# Designing a minibinder against a Nitrobacteraceae head-tail connector protein

The target is a head-tail connector protein from Nitrobacteraceae.

Target sequence: MDLITIEEANDQLRLDLESDEGSPPDYSVDIRFAEVERMIAAATSTVEDYIASYVVREAPTWDEDTAPAQVKAATLMILAWLWEHRGDEDALAEGYLSVAVKALLHRYHDPVCA

Starting binder sequence: SEKEEKRERLEAEIADLEDLVEYLEDELEKGKREAAQAKDDGDEKKYRRVLTEMSFIKMVIEIKKAEIEELKAELAAL

Modelled complex:
Amino acid sequence: MDLITIEEANDQLRLDLESDEGSPPDYSVDIRFAEVERMIAAATSTVEDYIASYVVREAPTWDEDTAPAQVKAATLMILAWLWEHRGDEDALAEGYLSVAVKALLHRYHDPVCA
Amino acid sequence: SEKEEKRERLEAEIADLEDLVEYLEDELEKGKREAAQAKDDGDEKKYRRVLTEMSFIKMVIEIKKAEIEELKAELAAL
């Protein structure tokens, strides 16, 4: 389940994706759509894996409508990093859990009892 | 009392967030030095990466400061 929408990704990356102007707009007409969708899924998985690996309690189940604003911001930061380094497999392996991302996710990762 | 327990919880959360902000501000200062070093080294790729990381850290600091202010307002309302 994605934590962010294609519209949020489009705005974050300033891609100005082509759409058919439907309601809702169909962004799949843009040739970049499949790559953006894969990166949304990768960013979502990264956030969920980070939270699940350190949660003492049950991990929350969020979608694009229920995810907290800071979780969505962390997902968007990871997406921006993945987009910037697309095609660079070494960079993709290394740097997407930055200090900023971990700080955004702090209250979902750092249990009170420590 | 229930009110006193909530006060203690809010104060602990505020202290935690203030520590986090201080940590992030220290990381931002380290980033400034790292960017200066990358510029002196002529490492343009590293320079741009450090600046991007710094801009993300700045944004998170503002988000966490806003959260602190919300908690302080809640504390004052007890």

Every structure and binding outcome here is a computational prediction, and none comes from an experiment.

Round 1. The first mutation is K45->S, in the binder's second helix, where the lysine just grazes the target's D88. In terms of binding, it presumably leaves the binder inferior to the parent (the best design so far, here the starting one), so K45 stays. The variant cannot be placed on the target with confidence. Serine is short and uncharged, so it may forfeit an attraction to the aspartate that matters even with little direct contact.

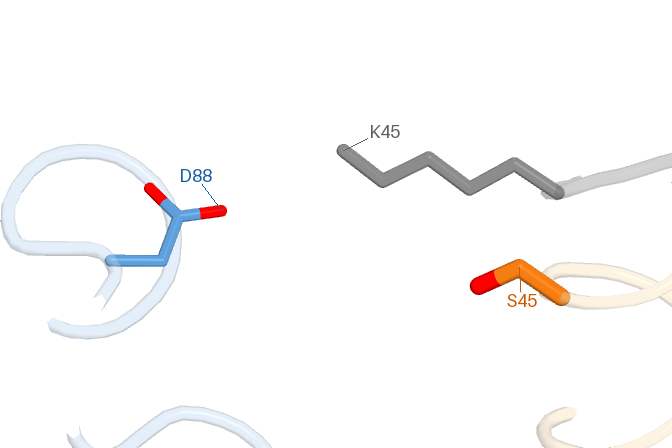
Close-up of K45->S near D88, with the old side chain in gray, the new one in orange and target residues in blue. These views use one predicted model apiece and draw its polar contacts as dashes; a bond that most other predictions lack is treated as absent in the text.

Round 2. I57->K replaces a second-helix isoleucine that lightly brushes the target's A100. The computed call is weaker binding than the parent, and the mutation is dropped. No reliable complex emerges. A charge may be unwelcome beside this nonpolar spot, or the isoleucine may help hold the binder's own helices together.

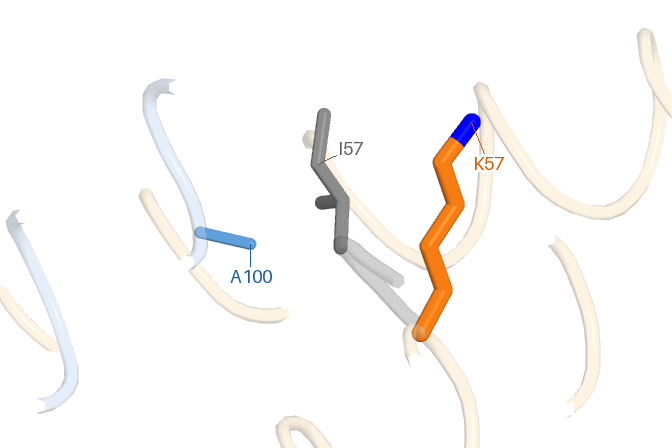
Close-up of I57->K with the target's A100.

Round 3. E27->S/I57->L/I63->L changes both helices. E27, in the first, lies against the target's V99; in the second, I57 skims A100 and I63 rests on Q70 and L104. The combination probably impairs binding and is set aside. Its position on the target is uncertain, and no single mutation can be blamed. Serine shortens a side chain, while the leucines keep isoleucine's size but alter its shape, and either kind of change could loosen the fit.

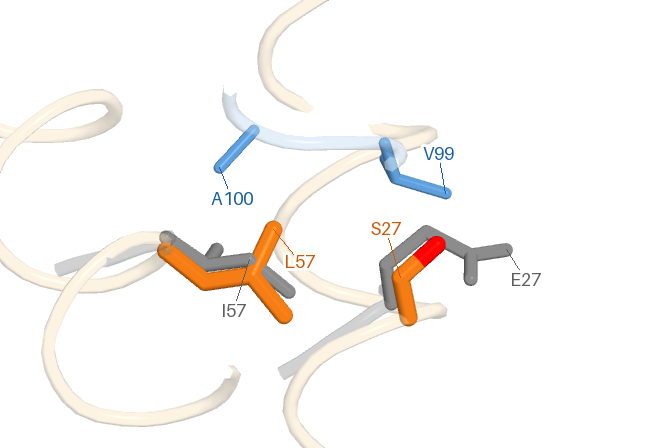
Close-up of I57->L and E27->S with the target's V99 and A100.

Round 4. E67->T alters a second-helix glutamate that hydrogen-bonds to the target's Q70 and forms a salt bridge with R107. For this variant the predicted affinity declines, so the parent stands. There is no trustworthy structure to inspect, but threonine has neither the charge nor the reach of glutamate, and losing the pairing with R107 is a likely cost.

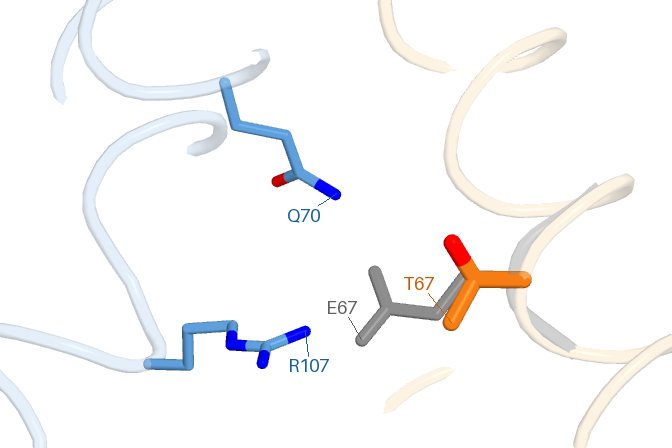
Close-up of E67->T with the target's Q70 and R107, the variant laid onto the parent's pose.

Round 5. L20->M/I57->V/E67->D makes three conservative substitutions. L20, in the first helix, sits against the target's A103 and H106, I57 is at the edge of A100, and E67 bonds with Q70 and R107. The thing to know about this set is that it is predicted to weaken the interaction, and it is discarded. The binding arrangement is again unresolved. Aspartate keeps the charge but shortens the reach, valine is smaller and methionine more flexible, so similar chemistry may not be enough; the individual effects cannot be separated.

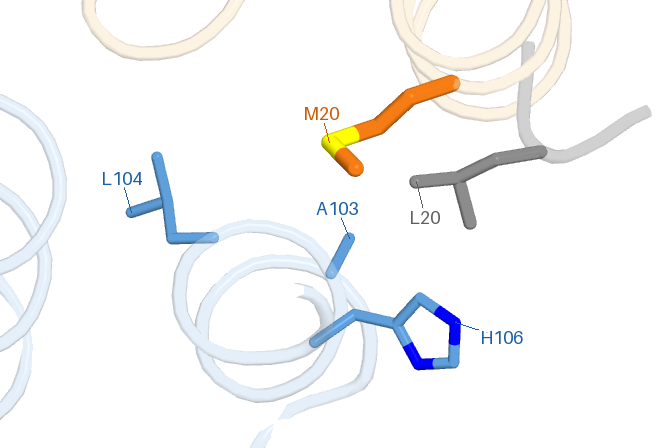
Close-up of L20->M with the target's A103, L104 and H106.

Round 6. L20->T changes only the leucine that lies against the target's A103 and H106. This presumably makes the binder far inferior to the parent, and L20 is retained. The prediction settles on no dependable way of docking. Threonine is shorter, more polar and less comfortable in a helix, so it probably cannot cover the surface that leucine does.

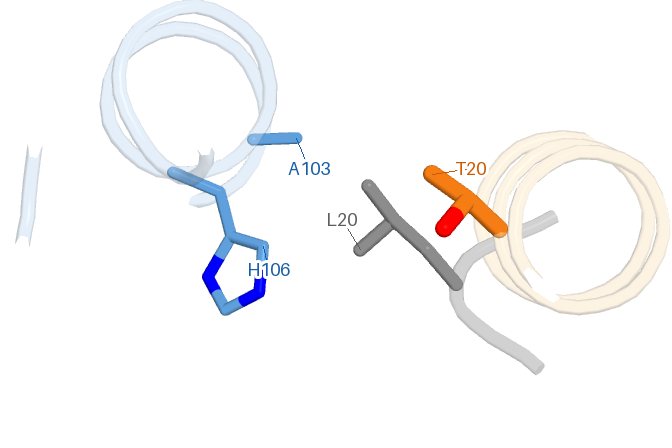
Close-up of L20->T with the target's A103 and H106.

Round 7. K64->W replaces a second-helix lysine that hydrogen-bonds to the target's Q70 and to the backbone of A103. The computed call is improved binding, and this variant becomes the parent. W64 keeps a hydrogen bond to the A103 backbone and also nestles against Q70, L104 and R107. Nearby, the binder's E67 loses its hydrogen bond to Q70 but comes to lie against R107. Tryptophan likely suits this site because it combines a broad nonpolar face with a ring NH that can donate a hydrogen bond. Removing a positive charge near R107 may also help.

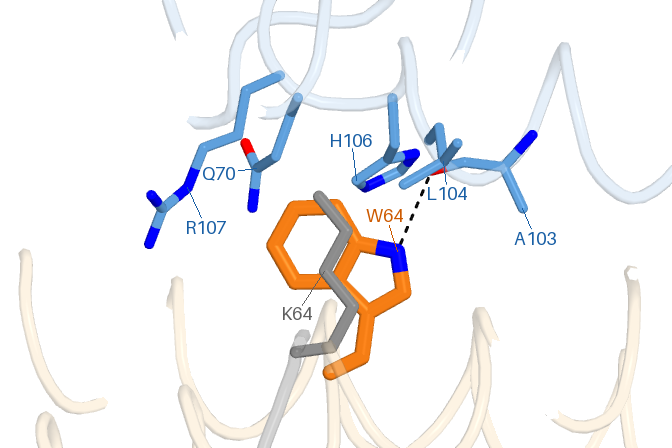
Close-up of K64->W with the target's Q70, A103, L104, H106 and R107.

Round 8. W64->T exchanges that tryptophan, with its backbone bond to the target's A103 and its contacts with Q70, L104 and R107, for a small polar residue. It probably impairs binding severely, so W64 stays. No convincing complex is found. Threonine can donate a hydrogen bond, but it is likely too short to reach the backbone or to fill the space the rings occupy.

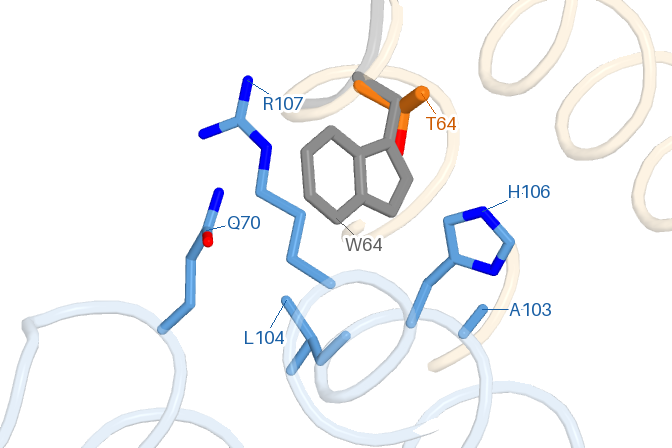
Close-up of W64->T with the target's Q70, A103, L104 and R107, the variant laid onto the parent's pose.

Round 9. M59->V changes a second-helix methionine that leans on the target's M77. The predicted affinity holds about steady, and the parent keeps M59. Valine still meets M77, which suggests that a modest nonpolar side chain is enough here and that its exact shape matters little.

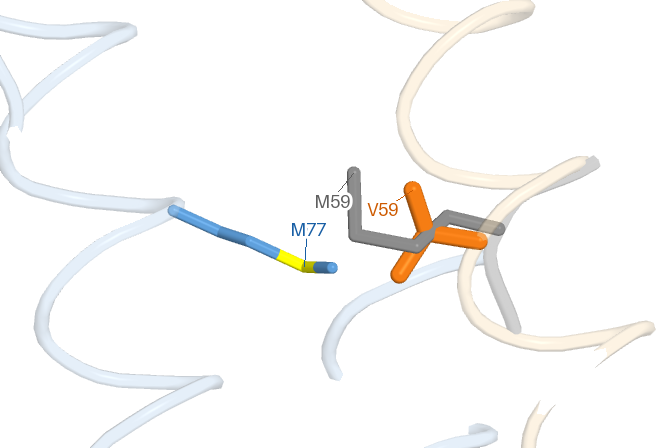
Close-up of M59->V with the target's M77.

Round 10. W64->I puts an aliphatic side chain in place of the tryptophan that touches the target's Q70, L104 and R107 and bonds to the A103 backbone. The mutation is expected to weaken the interaction greatly and is not kept. The variant has no well-defined position on the target. Hydrophobicity alone appears insufficient: like threonine, isoleucine is short and branches next to the backbone, and it also lacks the side-chain donor that lysine and tryptophan share.

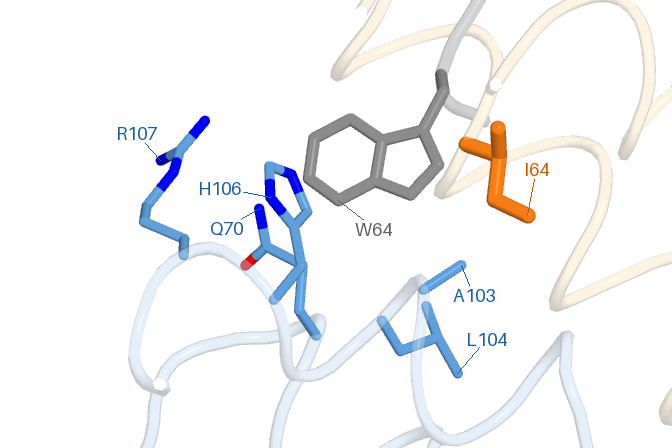
Close-up of W64->I with the target's Q70, A103, L104 and R107.

Round 11. E13->S removes a first-helix glutamate that forms a salt bridge with the target's R107. As a binder, the variant is presumably inferior to the parent, so E13 remains. The serine makes no lasting contact with the target, and the binder's W64 loses touch with Q70. The missing charge pair is the simplest explanation, perhaps because it steadies R107 and the packing around it.

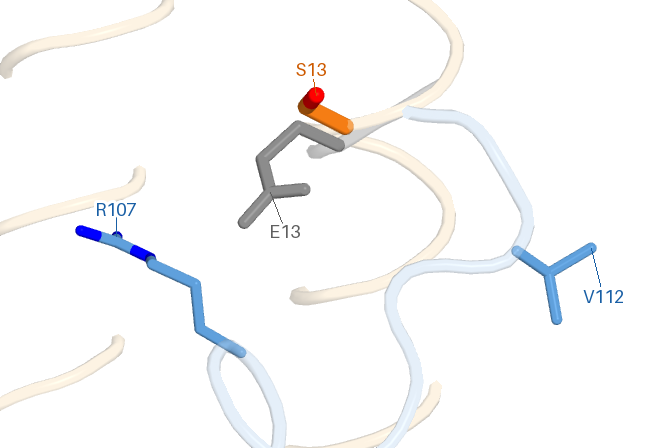
Close-up of E13->S with the target's R107 and V112.

Round 12. E53->L changes a second-helix glutamate that has no consistent contact with the target. The computed call is stronger binding, making this the new parent. L53 settles against the target's W81, and the binder's R49 gains contacts with H85 and A91, although M59 eases away from M77 and W64 from L104. Leucine probably offers the aromatic ring a better partner than a carboxylate does, and it removes a negative charge from the neighborhood of the target's E94.

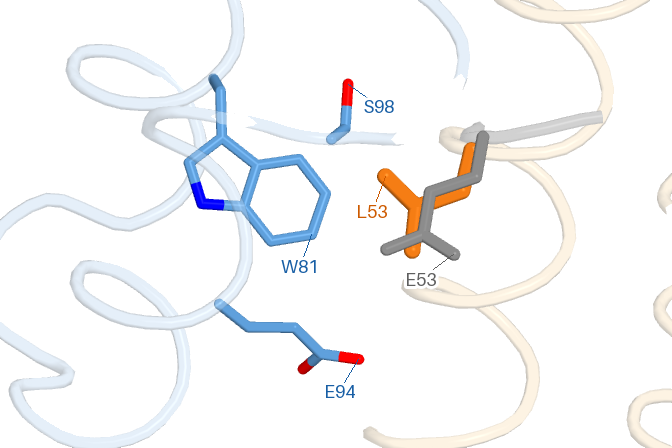
Close-up of E53->L with the target's W81, E94 and S98.

Round 13. L20->H alters the first-helix leucine, which in this parent rests against the target's H106. It probably impairs binding badly, and the parent is unchanged. The complex cannot be modelled with confidence. Histidine has more bulk than threonine yet also fares poorly, so the site seems to need leucine's nonpolar character and shape, beyond simply being filled.

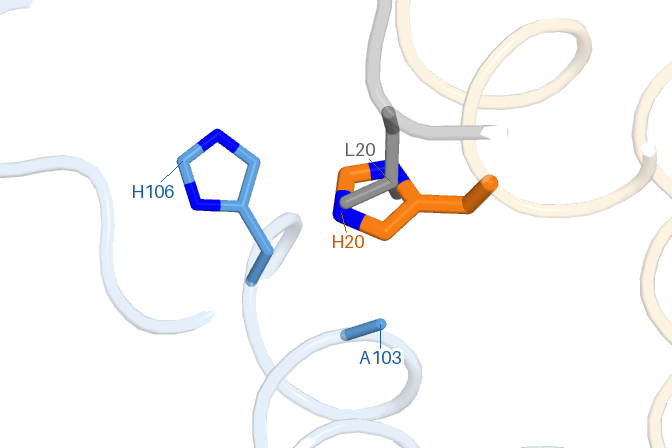
Close-up of L20->H with the target's A103 and H106.

Round 14. R49->A truncates a second-helix arginine that lies along the target's W81, H85 and A91 and forms a salt bridge with E94. The predicted affinity falls, so R49 is kept. Alanine touches only W81. Elsewhere the binder's M59 and V60 gain contact with M77, and W64 with L104, but this apparently does not make up for arginine's long reach and its charged tip.

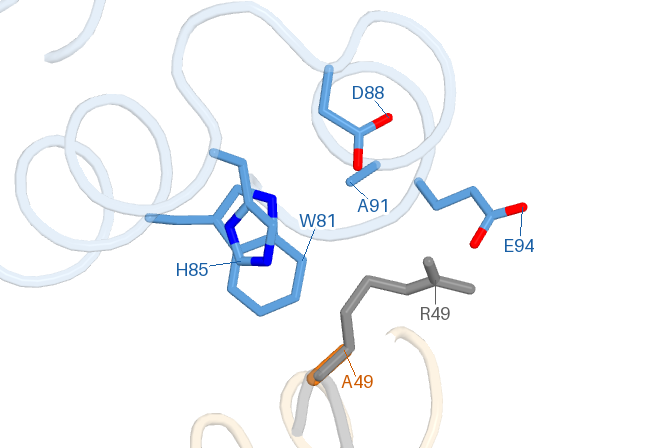
Close-up of R49->A with the target's W81, H85, D88, A91 and E94.

Round 15. T52->E/M59->L/V60->A changes three second-helix residues. T52 touches the target's W81, M59 only just reaches M77, and V60 sits against A100, A103 and L104. Together they are predicted to strengthen the interaction, and all three pass into the new parent. E52 keeps the W81 contact and adds a hydrogen bond to H85, L59 rests against M77, and A60 meets A100 and L104. The binder's L20 also regains A103, and W64 regains L104. The smaller alanine may let the helices sit closer while glutamate reaches a new partner, but the credit belongs to the set.

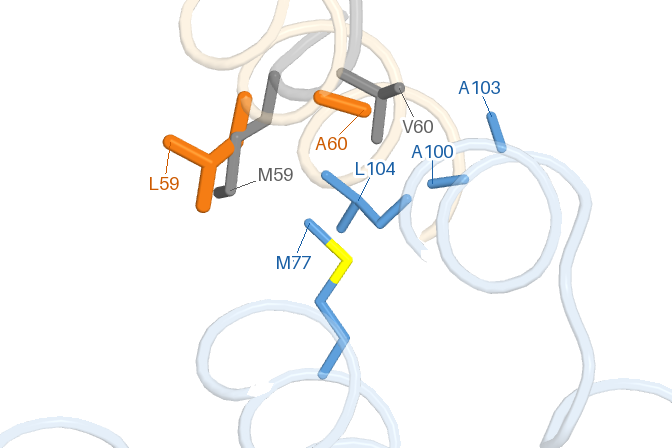
Close-up of V60->A and M59->L with the target's M77, A100, A103 and L104.

Round 16. E34->D/S55->A/F56->N changes two residues that make no stable target contact, E34 in the first helix and S55 in the second, along with F56, which lies against the target's M77. The resulting binder is presumably on par with the parent and is not adopted. D34 and A55 also stay clear of the target, while N56 still meets M77. The preserved contact may explain the tolerance, although effects within the set could be cancelling.

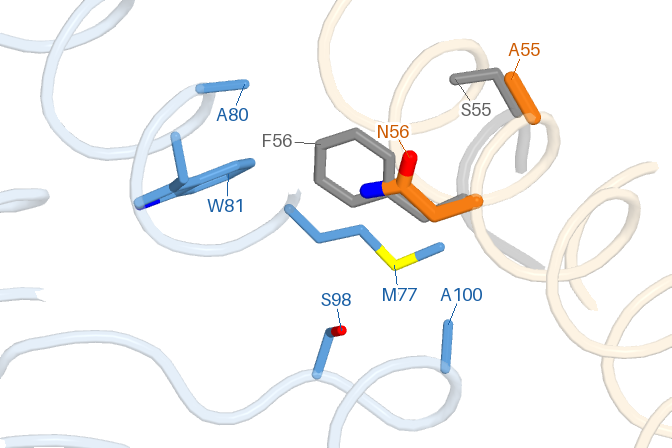
Close-up of F56->N and S55->A with the target's M77, A80, W81, S98 and A100.

Round 17. F56->N now stands alone, replacing only the phenylalanine beside the target's M77. The computed call is essentially unchanged binding, and the parent keeps F56. Asparagine again touches M77, so an aromatic ring seems unnecessary. Its flat amide may stand in for part of the ring.

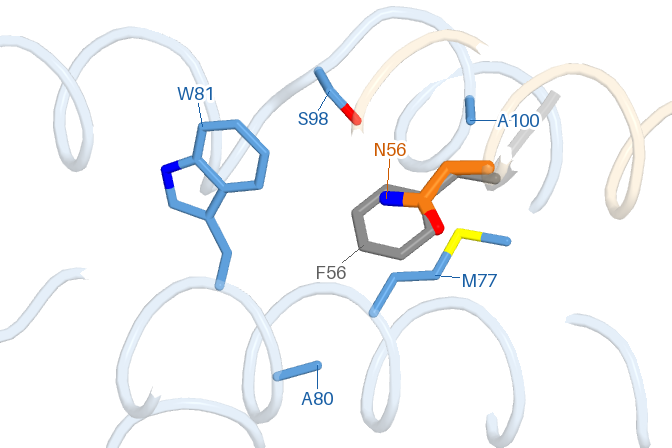
Close-up of F56->N with the target's M77, A80, W81, S98 and A100.

Round 18. F56->V swaps the same phenylalanine, against the target's M77, for a small nonpolar residue. It probably impairs binding severely and is dropped. No credible bound structure results, so contacts cannot explain the loss. Since polar asparagine is tolerated, shape is a likelier cause than size or polarity. Valine branches at its first side-chain carbon, unlike phenylalanine and asparagine, and may crowd the helix or the interface.

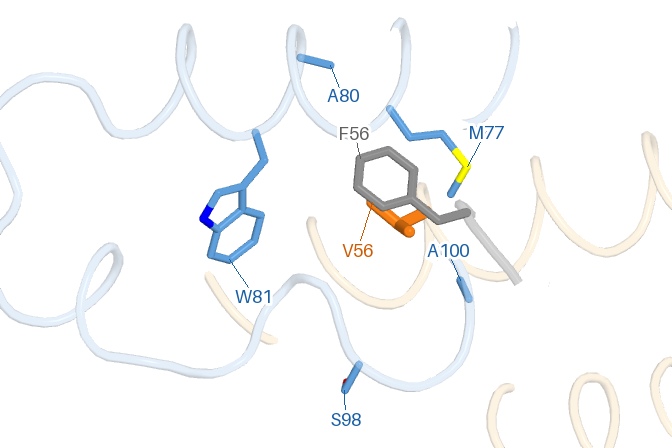
Close-up of F56->V with the target's M77, A80, W81, S98 and A100.

The best design overall is the one from round 15, carrying T52->E/E53->L/M59->L/V60->A/K64->W. It is predicted to bind far better than the starting design, and its interface is modelled with confidence.

Final binder sequence: SEKEEKRERLEAEIADLEDLVEYLEDELEKGKREAAQAKDDGDEKKYRRVLELMSFIKLAIEIWKAEIEELKAELAAL

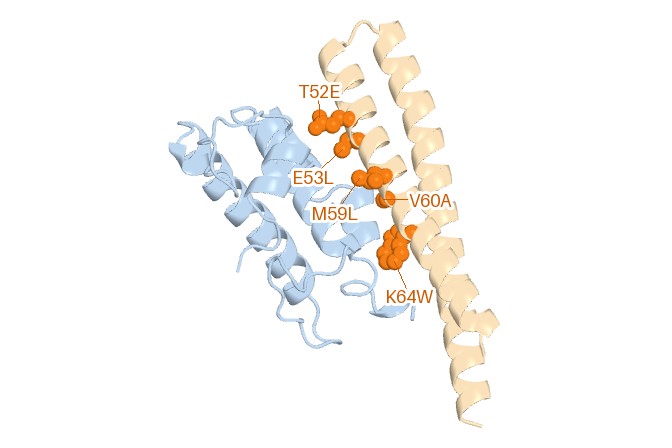
The whole final complex, with the target in pale blue, the binder in pale orange and the side chains that differ from the start as orange spheres.

The predictions favor a binder that covers the target's A100, A103 and L104 with well-fitted nonpolar side chains. Binder position 64 does best with tryptophan, which supplies both a broad surface and a hydrogen bond to the A103 backbone. Position 20 favors leucine against A103 and H106. Alanine at 60 fits this patch, though it is tested only alongside other mutations, and I63 and L24 add to the coverage. Nearby, the binder's Y23 and E27 lie against V99 and D16 hydrogen-bonds to H106.

Around the target's W81, the predictions favor leucine at binder position 53 over glutamate, with R49 and E52 also lying against the ring and E52 reaching H85. The target's M77 is more accommodating: methionine, valine or leucine can serve at binder position 59, and phenylalanine or asparagine at 56.

At the edges, the predictions favor long, complementary charged side chains: the binder's E13 and E67 for the target's R107, R49 for E94, and K45 for D88. They argue against trading these for short neutral residues, and against threonine or histidine at 20, lysine at 57, threonine or isoleucine at 64, and valine at 56.